# Reading a nanobody interface with a DUF1508 protein

The target is a DUF1508 domain-containing protein from Cupriavidus.

Target sequence: MLNLNTRTLFESLMYKDRHLKFDVVERTYGDWCWTYTIDGRTTFSSHGNSYPTRELAAIDAMDEALLRIDKNPV

Starting nanobody, numbered sequentially along the chain: EVQLVESGGRLVRTGGSLRLSCAASGFTSSIKVYGWFRQAPGKEREVVAAISAKADATWHADSVKGRFTISRDNAKNTVYLQMNSLKPEDTAVYYCAAVGIDRATGRLKTYWGQGTQVTVSS

Every structure and binding outcome here is a computational prediction, and none was measured.

## CDR1 and CDR2 along the target's helix

Q: Binder Lys32, in CDR1, forms a salt bridge with target Asp60. Is the Lys32Arg variant a weaker or stronger partner for the target?

A: Much stronger, the prediction says. Arginine keeps the salt bridge, and its broad guanidinium group may suit the carboxylate better, though contacts also shift elsewhere. This variant becomes the parent, the design on which the next step builds and against which it is judged.

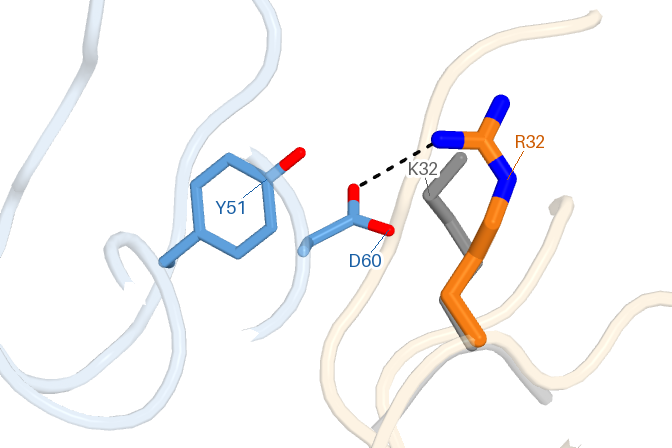
Lys32Arg beside target Tyr51 and Asp60, with the old side chain gray, the new one orange and target residues blue. Only one of the repeated predictions is pictured each time, with dashes for its possible hydrogen bonds; the text counts only contacts that most of the models share.

Q: Binder Ser52, in CDR2, hydrogen-bonds to target Asp63. Is Ser52Thr worth pursuing for binding?

A: No, it is predicted to bind worse, so the parent stays. Threonine rests against target Ile59 and Asp63 but loses the hydrogen bond. Its extra methyl group may turn the hydroxyl away from the carboxylate.

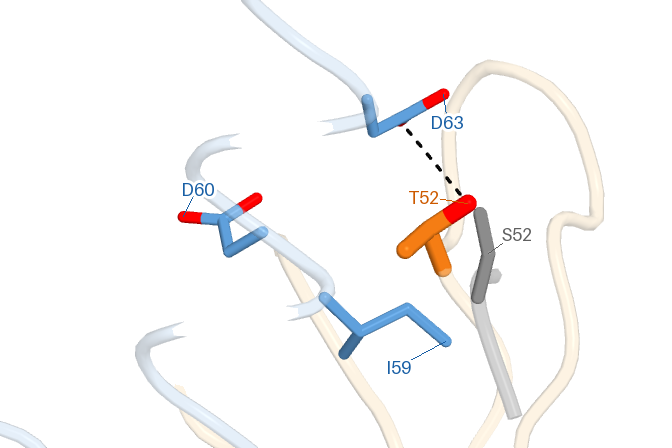
Ser52Thr with target Ile59, Asp60 and Asp63.

Q: Binder Val33, in CDR1, nestles against target Leu56, Ile59 and Asp60. What verdict would you give Val33Met?

A: Unfavourable; predicted binding drops sharply, and valine stays. No reliable bound arrangement emerges, so there are no new contacts to read. Methionine is also hydrophobic, but is probably too long for this spot.

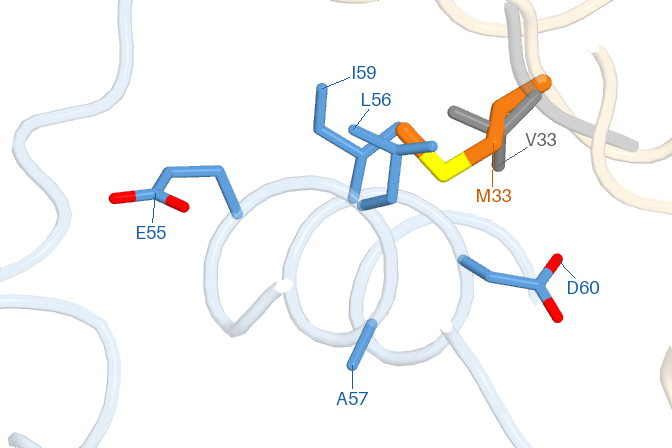
Val33Met laid onto the parent's pose, with target Leu56, Ile59 and Asp60.

Q: Binder Asp56, in CDR2, only grazes target Met1 and Leu2. Does Asp56Asn make a weaker or stronger partner?

A: Apparently neither: computed binding is about the same, and the parent stands. Asparagine makes a backbone hydrogen bond with target Leu2 and another hydrogen bond to target Asp63. Losses elsewhere, including the bond from binder Glu44 to target Tyr29, may offset these gains.

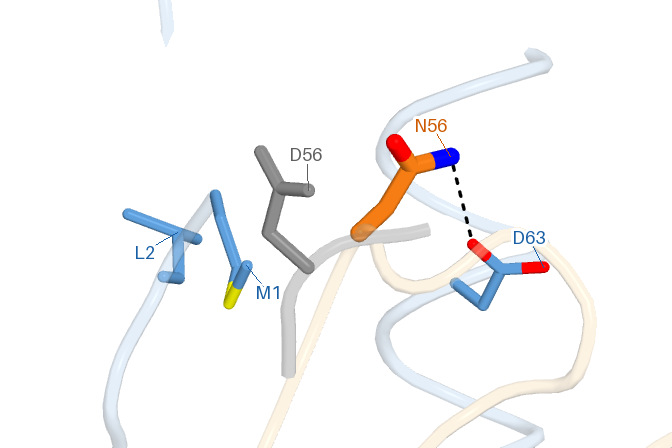
Asp56Asn with target Met1, Leu2 and Asp63.

Q: Binder Gly35, in CDR1, has no steady contact with the target. Is Gly35Phe worth pursuing?

A: No, it is expected to bind far worse and is set aside. The complex cannot be modelled with confidence. A position without contacts need not have room to spare, and a phenyl ring may crowd the target or the nanobody's own side chains.

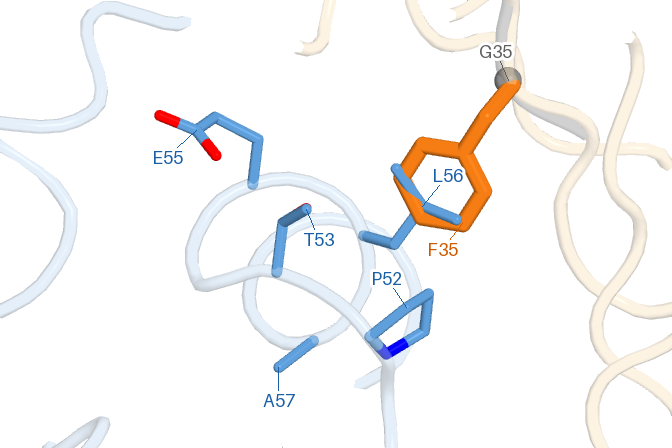
Gly35Phe laid onto the parent's pose, with target Pro52, Thr53 and Leu56.

Q: Binder Trp59, in CDR2, lies against target Leu4, Asn5, Thr6 and Glu55. What is your verdict on Trp59Gln?

A: Unfavourable; modelled binding falls steeply, and tryptophan stays. The variant finds no convincing placement on the target. Glutamine presumably cannot replace the broad ring that spans the target's N-terminal segment and its helix.

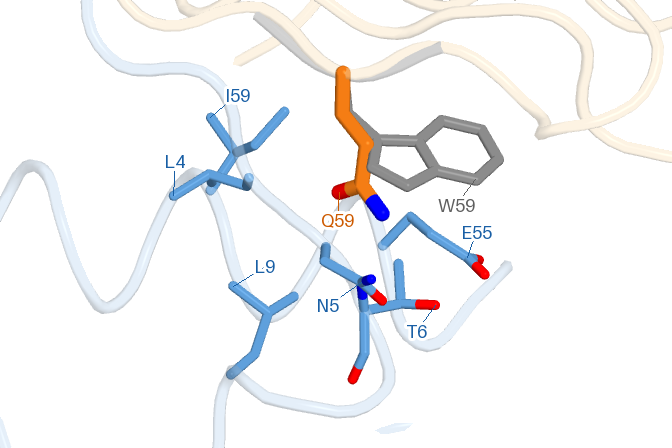
Trp59Gln laid onto the parent's pose, with target Leu4, Asn5, Thr6 and Glu55.

Q: Return to binder Val33, against target Leu56, Ile59 and Asp60. Is the Val33Tyr variant a weaker or stronger partner?

A: Far weaker, by prediction, and the edit is dropped. As with methionine, no trustworthy complex appears. Both results suggest that the space against the helix is too tight for a large side chain, flexible or aromatic.

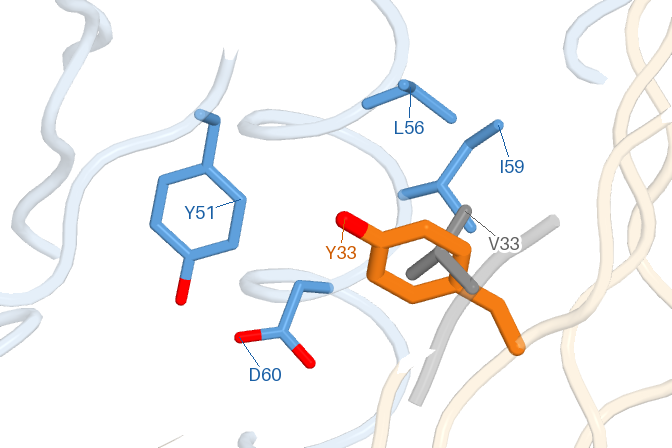
Val33Tyr with target Tyr51, Leu56, Ile59 and Asp60.

Q: Binder Ser52 still offers its hydrogen bond to target Asp63. Is Ser52Leu worth pursuing?

A: No, predicted binding is much worse, so serine stays. How this variant would sit on the target is unresolved. Leucine adds bulk and has no hydroxyl; together with the threonine result, this suggests a need for a very small hydrogen-bond donor.

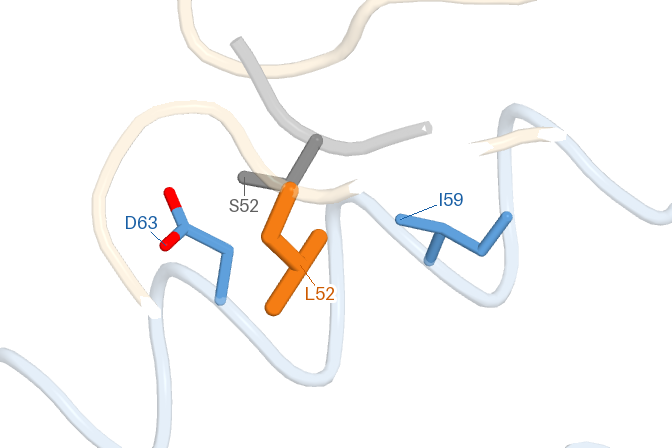
Ser52Leu with target Ile59 and Asp63.

## CDR3 and the target's loop

Q: Binder Val99, in CDR3, touches target Tyr51. What verdict would you give Val99Pro?

A: Unfavourable; computed binding goes far down, and the parent is kept. Proline still touches target Tyr51 and adds target Leu56, but binder Leu108 loses its backbone hydrogen bond to target Asn49. Proline restricts the backbone and lacks an amide hydrogen, so it may distort CDR3.

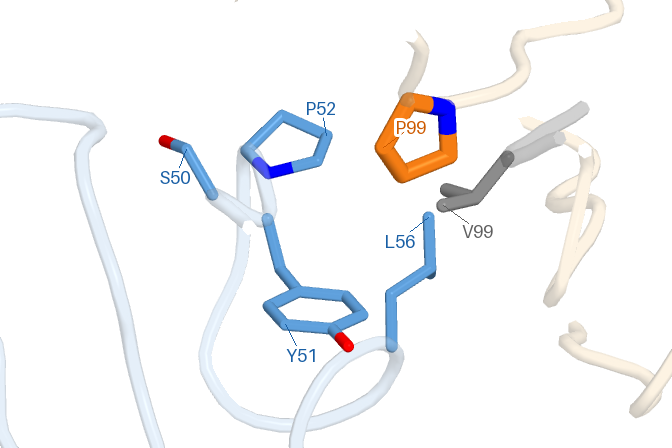
Val99Pro with target Ser50, Tyr51, Pro52 and Leu56.

## The target's helix and N-terminal segment

Q: Binder Ile51, in CDR2, just brushes target Ile59. Does Ile51Phe give a weaker or stronger partner?

A: Much weaker, the model suggests, and isoleucine stays. Phenylalanine makes only glancing contact with target Met1 and Ile59, which does not explain the drop. This position usually points into a nanobody's core, where a ring might disturb the support for CDR2.

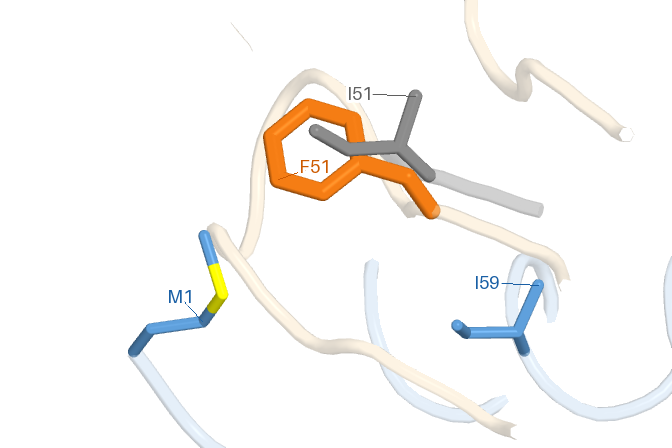
Ile51Phe with target Met1 and Ile59.

Q: Binder Trp59 covers target Leu4, Asn5, Thr6 and Glu55. Is Trp59Tyr worth pursuing?

A: No, it is predicted to bind far worse and is not kept. Tyrosine retains those neighbours, reaches target Ile59 and hydrogen-bonds to target Thr6, so its contacts do not account for the loss. The size and shape of the indole may matter more than aromatic character alone.

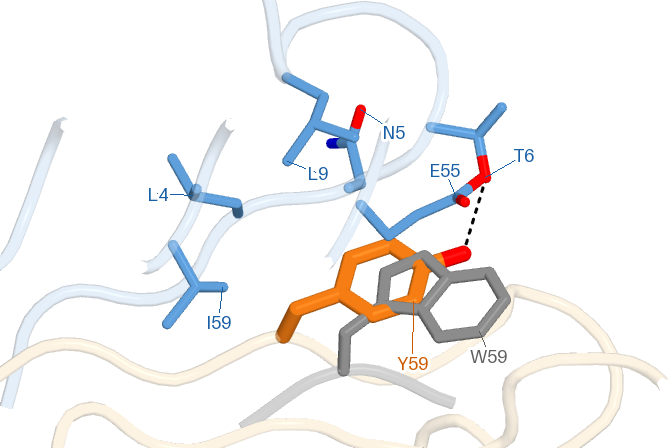
Trp59Tyr with target Leu4, Asn5, Thr6, Glu55 and Ile59.

Q: Binder Val33 sits on target Leu56, Ile59 and Asp60. How would you judge Val33Asn?

A: Unfavourable; expected binding falls a long way, and the parent holds. Asparagine hydrogen-bonds to the backbone of target Leu56 but gives up valine's packing. A similar size seems insufficient, probably because burying a polar amide beside hydrophobic residues costs more than the bond repays.

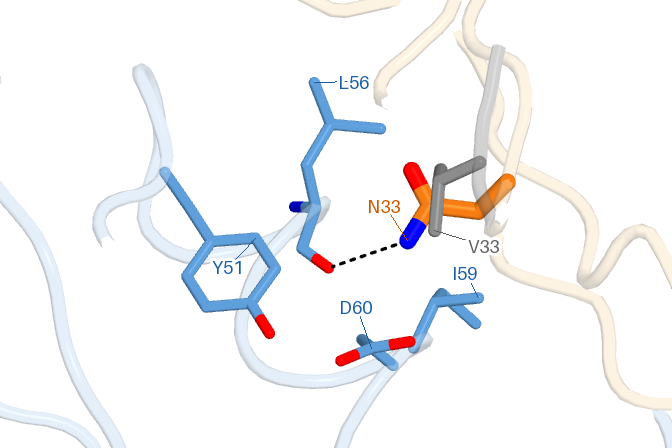
Val33Asn with target Tyr51, Leu56, Ile59 and Asp60.

Q: Binder Ala55, in CDR2, scarcely reaches target Asp63. Is the Ala55Leu variant a weaker or stronger partner?

A: Stronger, as modelled. Leucine lies against target Asp63, Leu66 and Leu67, with a backbone hydrogen bond to that aspartate. The longer side chain likely covers a hydrophobic patch beyond alanine's reach. This variant, carrying Lys32Arg and Ala55Leu, becomes the parent.

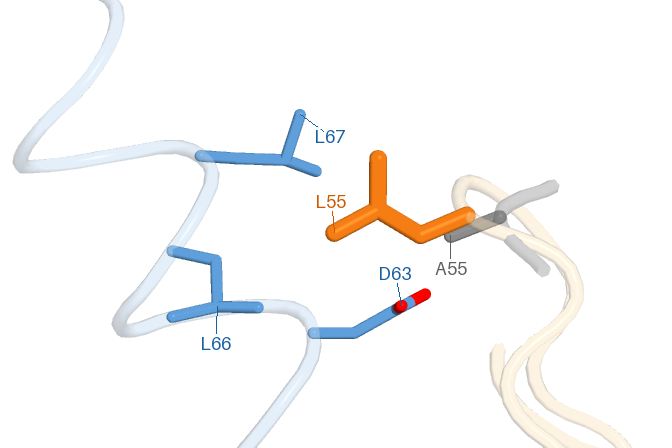
Ala55Leu with target Asp63, Leu66 and Leu67.

Q: In this parent, binder Trp59 contacts target Asn5, Leu9 and Glu55. Is Trp59Leu worth pursuing?

A: No, computed binding is far worse, and tryptophan remains. Leucine meets target Thr6, Leu9, Glu55 and Ile59, while binder Arg32 and Ser52 lose some packing against the helix. Polar, aromatic and aliphatic replacements all fare badly, which points to a need for the large, flat indole.

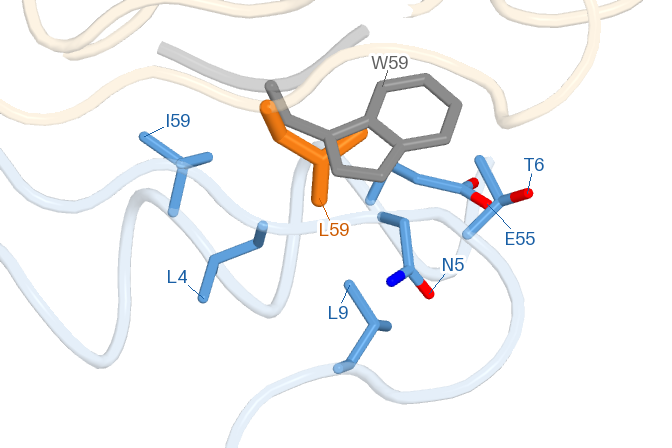
Trp59Leu with target Thr6, Leu9, Glu55 and Ile59.

## CDR3 beside target Pro52

Q: Binder Thr110, in CDR3, leans on target Pro52. What verdict would you give Thr110Met?

A: Unfavourable; predicted binding is greatly reduced, and the parent is unchanged. This step yields no dependable structure of the complex. Methionine may be too long to fit beside the target's loop, or threonine's branching may help hold CDR3 in shape.

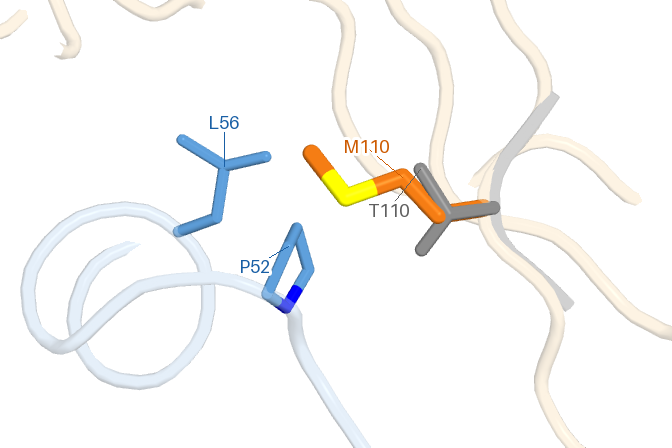
Thr110Met laid onto the parent's pose, with target Pro52 and Leu56.

## CDR2 between the target's N-terminus and helix

Q: Binder Ala57, in CDR2, touches target Leu2 and Ile59. Does Ala57Leu make a weaker or stronger partner?

A: Stronger, according to the prediction, and the edit is kept. Leucine preserves those contacts and extends to target Met62, Asp63 and Leu66. It probably fills a largely hydrophobic hollow that alanine leaves partly empty.

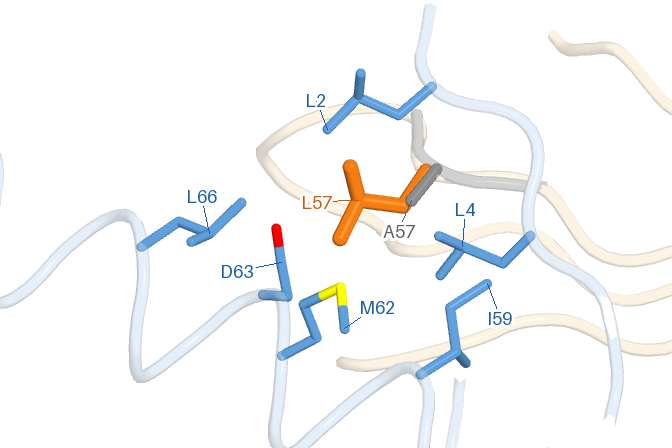
Ala57Leu with target Leu2, Ile59, Met62, Asp63 and Leu66.

## The whole interface

The best design combines Lys32Arg, Ala55Leu and Ala57Leu. Its interface is modelled with confidence, and it is predicted to bind far better than the starting nanobody.

Final sequence: EVQLVESGGRLVRTGGSLRLSCAASGFTSSIRVYGWFRQAPGKEREVVAAISAKLDLTWHADSVKGRFTISRDNAKNTVYLQMNSLKPEDTAVYYCAAVGIDRATGRLKTYWGQGTQVTVSS

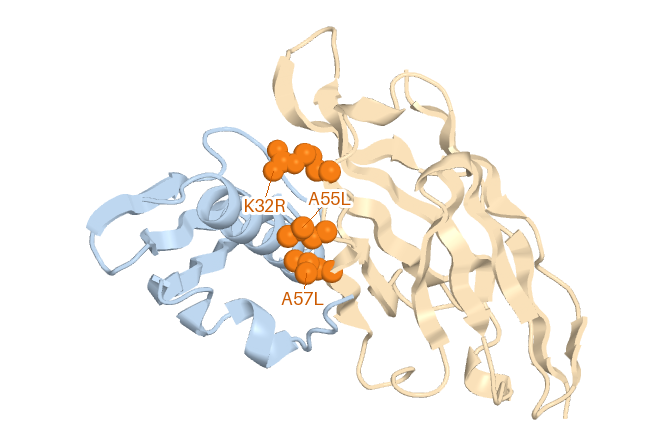
The final complex, with the target pale blue, the binder pale orange and side chains that differ from the start as orange spheres.

What does this target want from a binder? Along its helix, the predictions favour arginine at binder position 32, which pairs with target Asp60 and Glu64 in the final model, and a small serine at 52 to bond with target Asp63. They favour compact, hydrophobic valine at binder position 33, and leucines at 55 and 57 to cover the patch around target Met62, Leu66 and Leu67.

At the target's N-terminal segment, they favour the full indole of binder Trp59, next to the backbone pairing of binder Thr58 with target Leu2 and Leu4. At the target's loop, they favour keeping binder Val99 and Thr110 against target Tyr51 and Pro52.

The predictions disfavour extra bulk at binder positions 33, 35, 51, 52 and 110, a polar amide at 33, proline at 99 and smaller side chains at 59. They favour added hydrophobic bulk where a small residue faces uncovered hydrophobic surface on the target.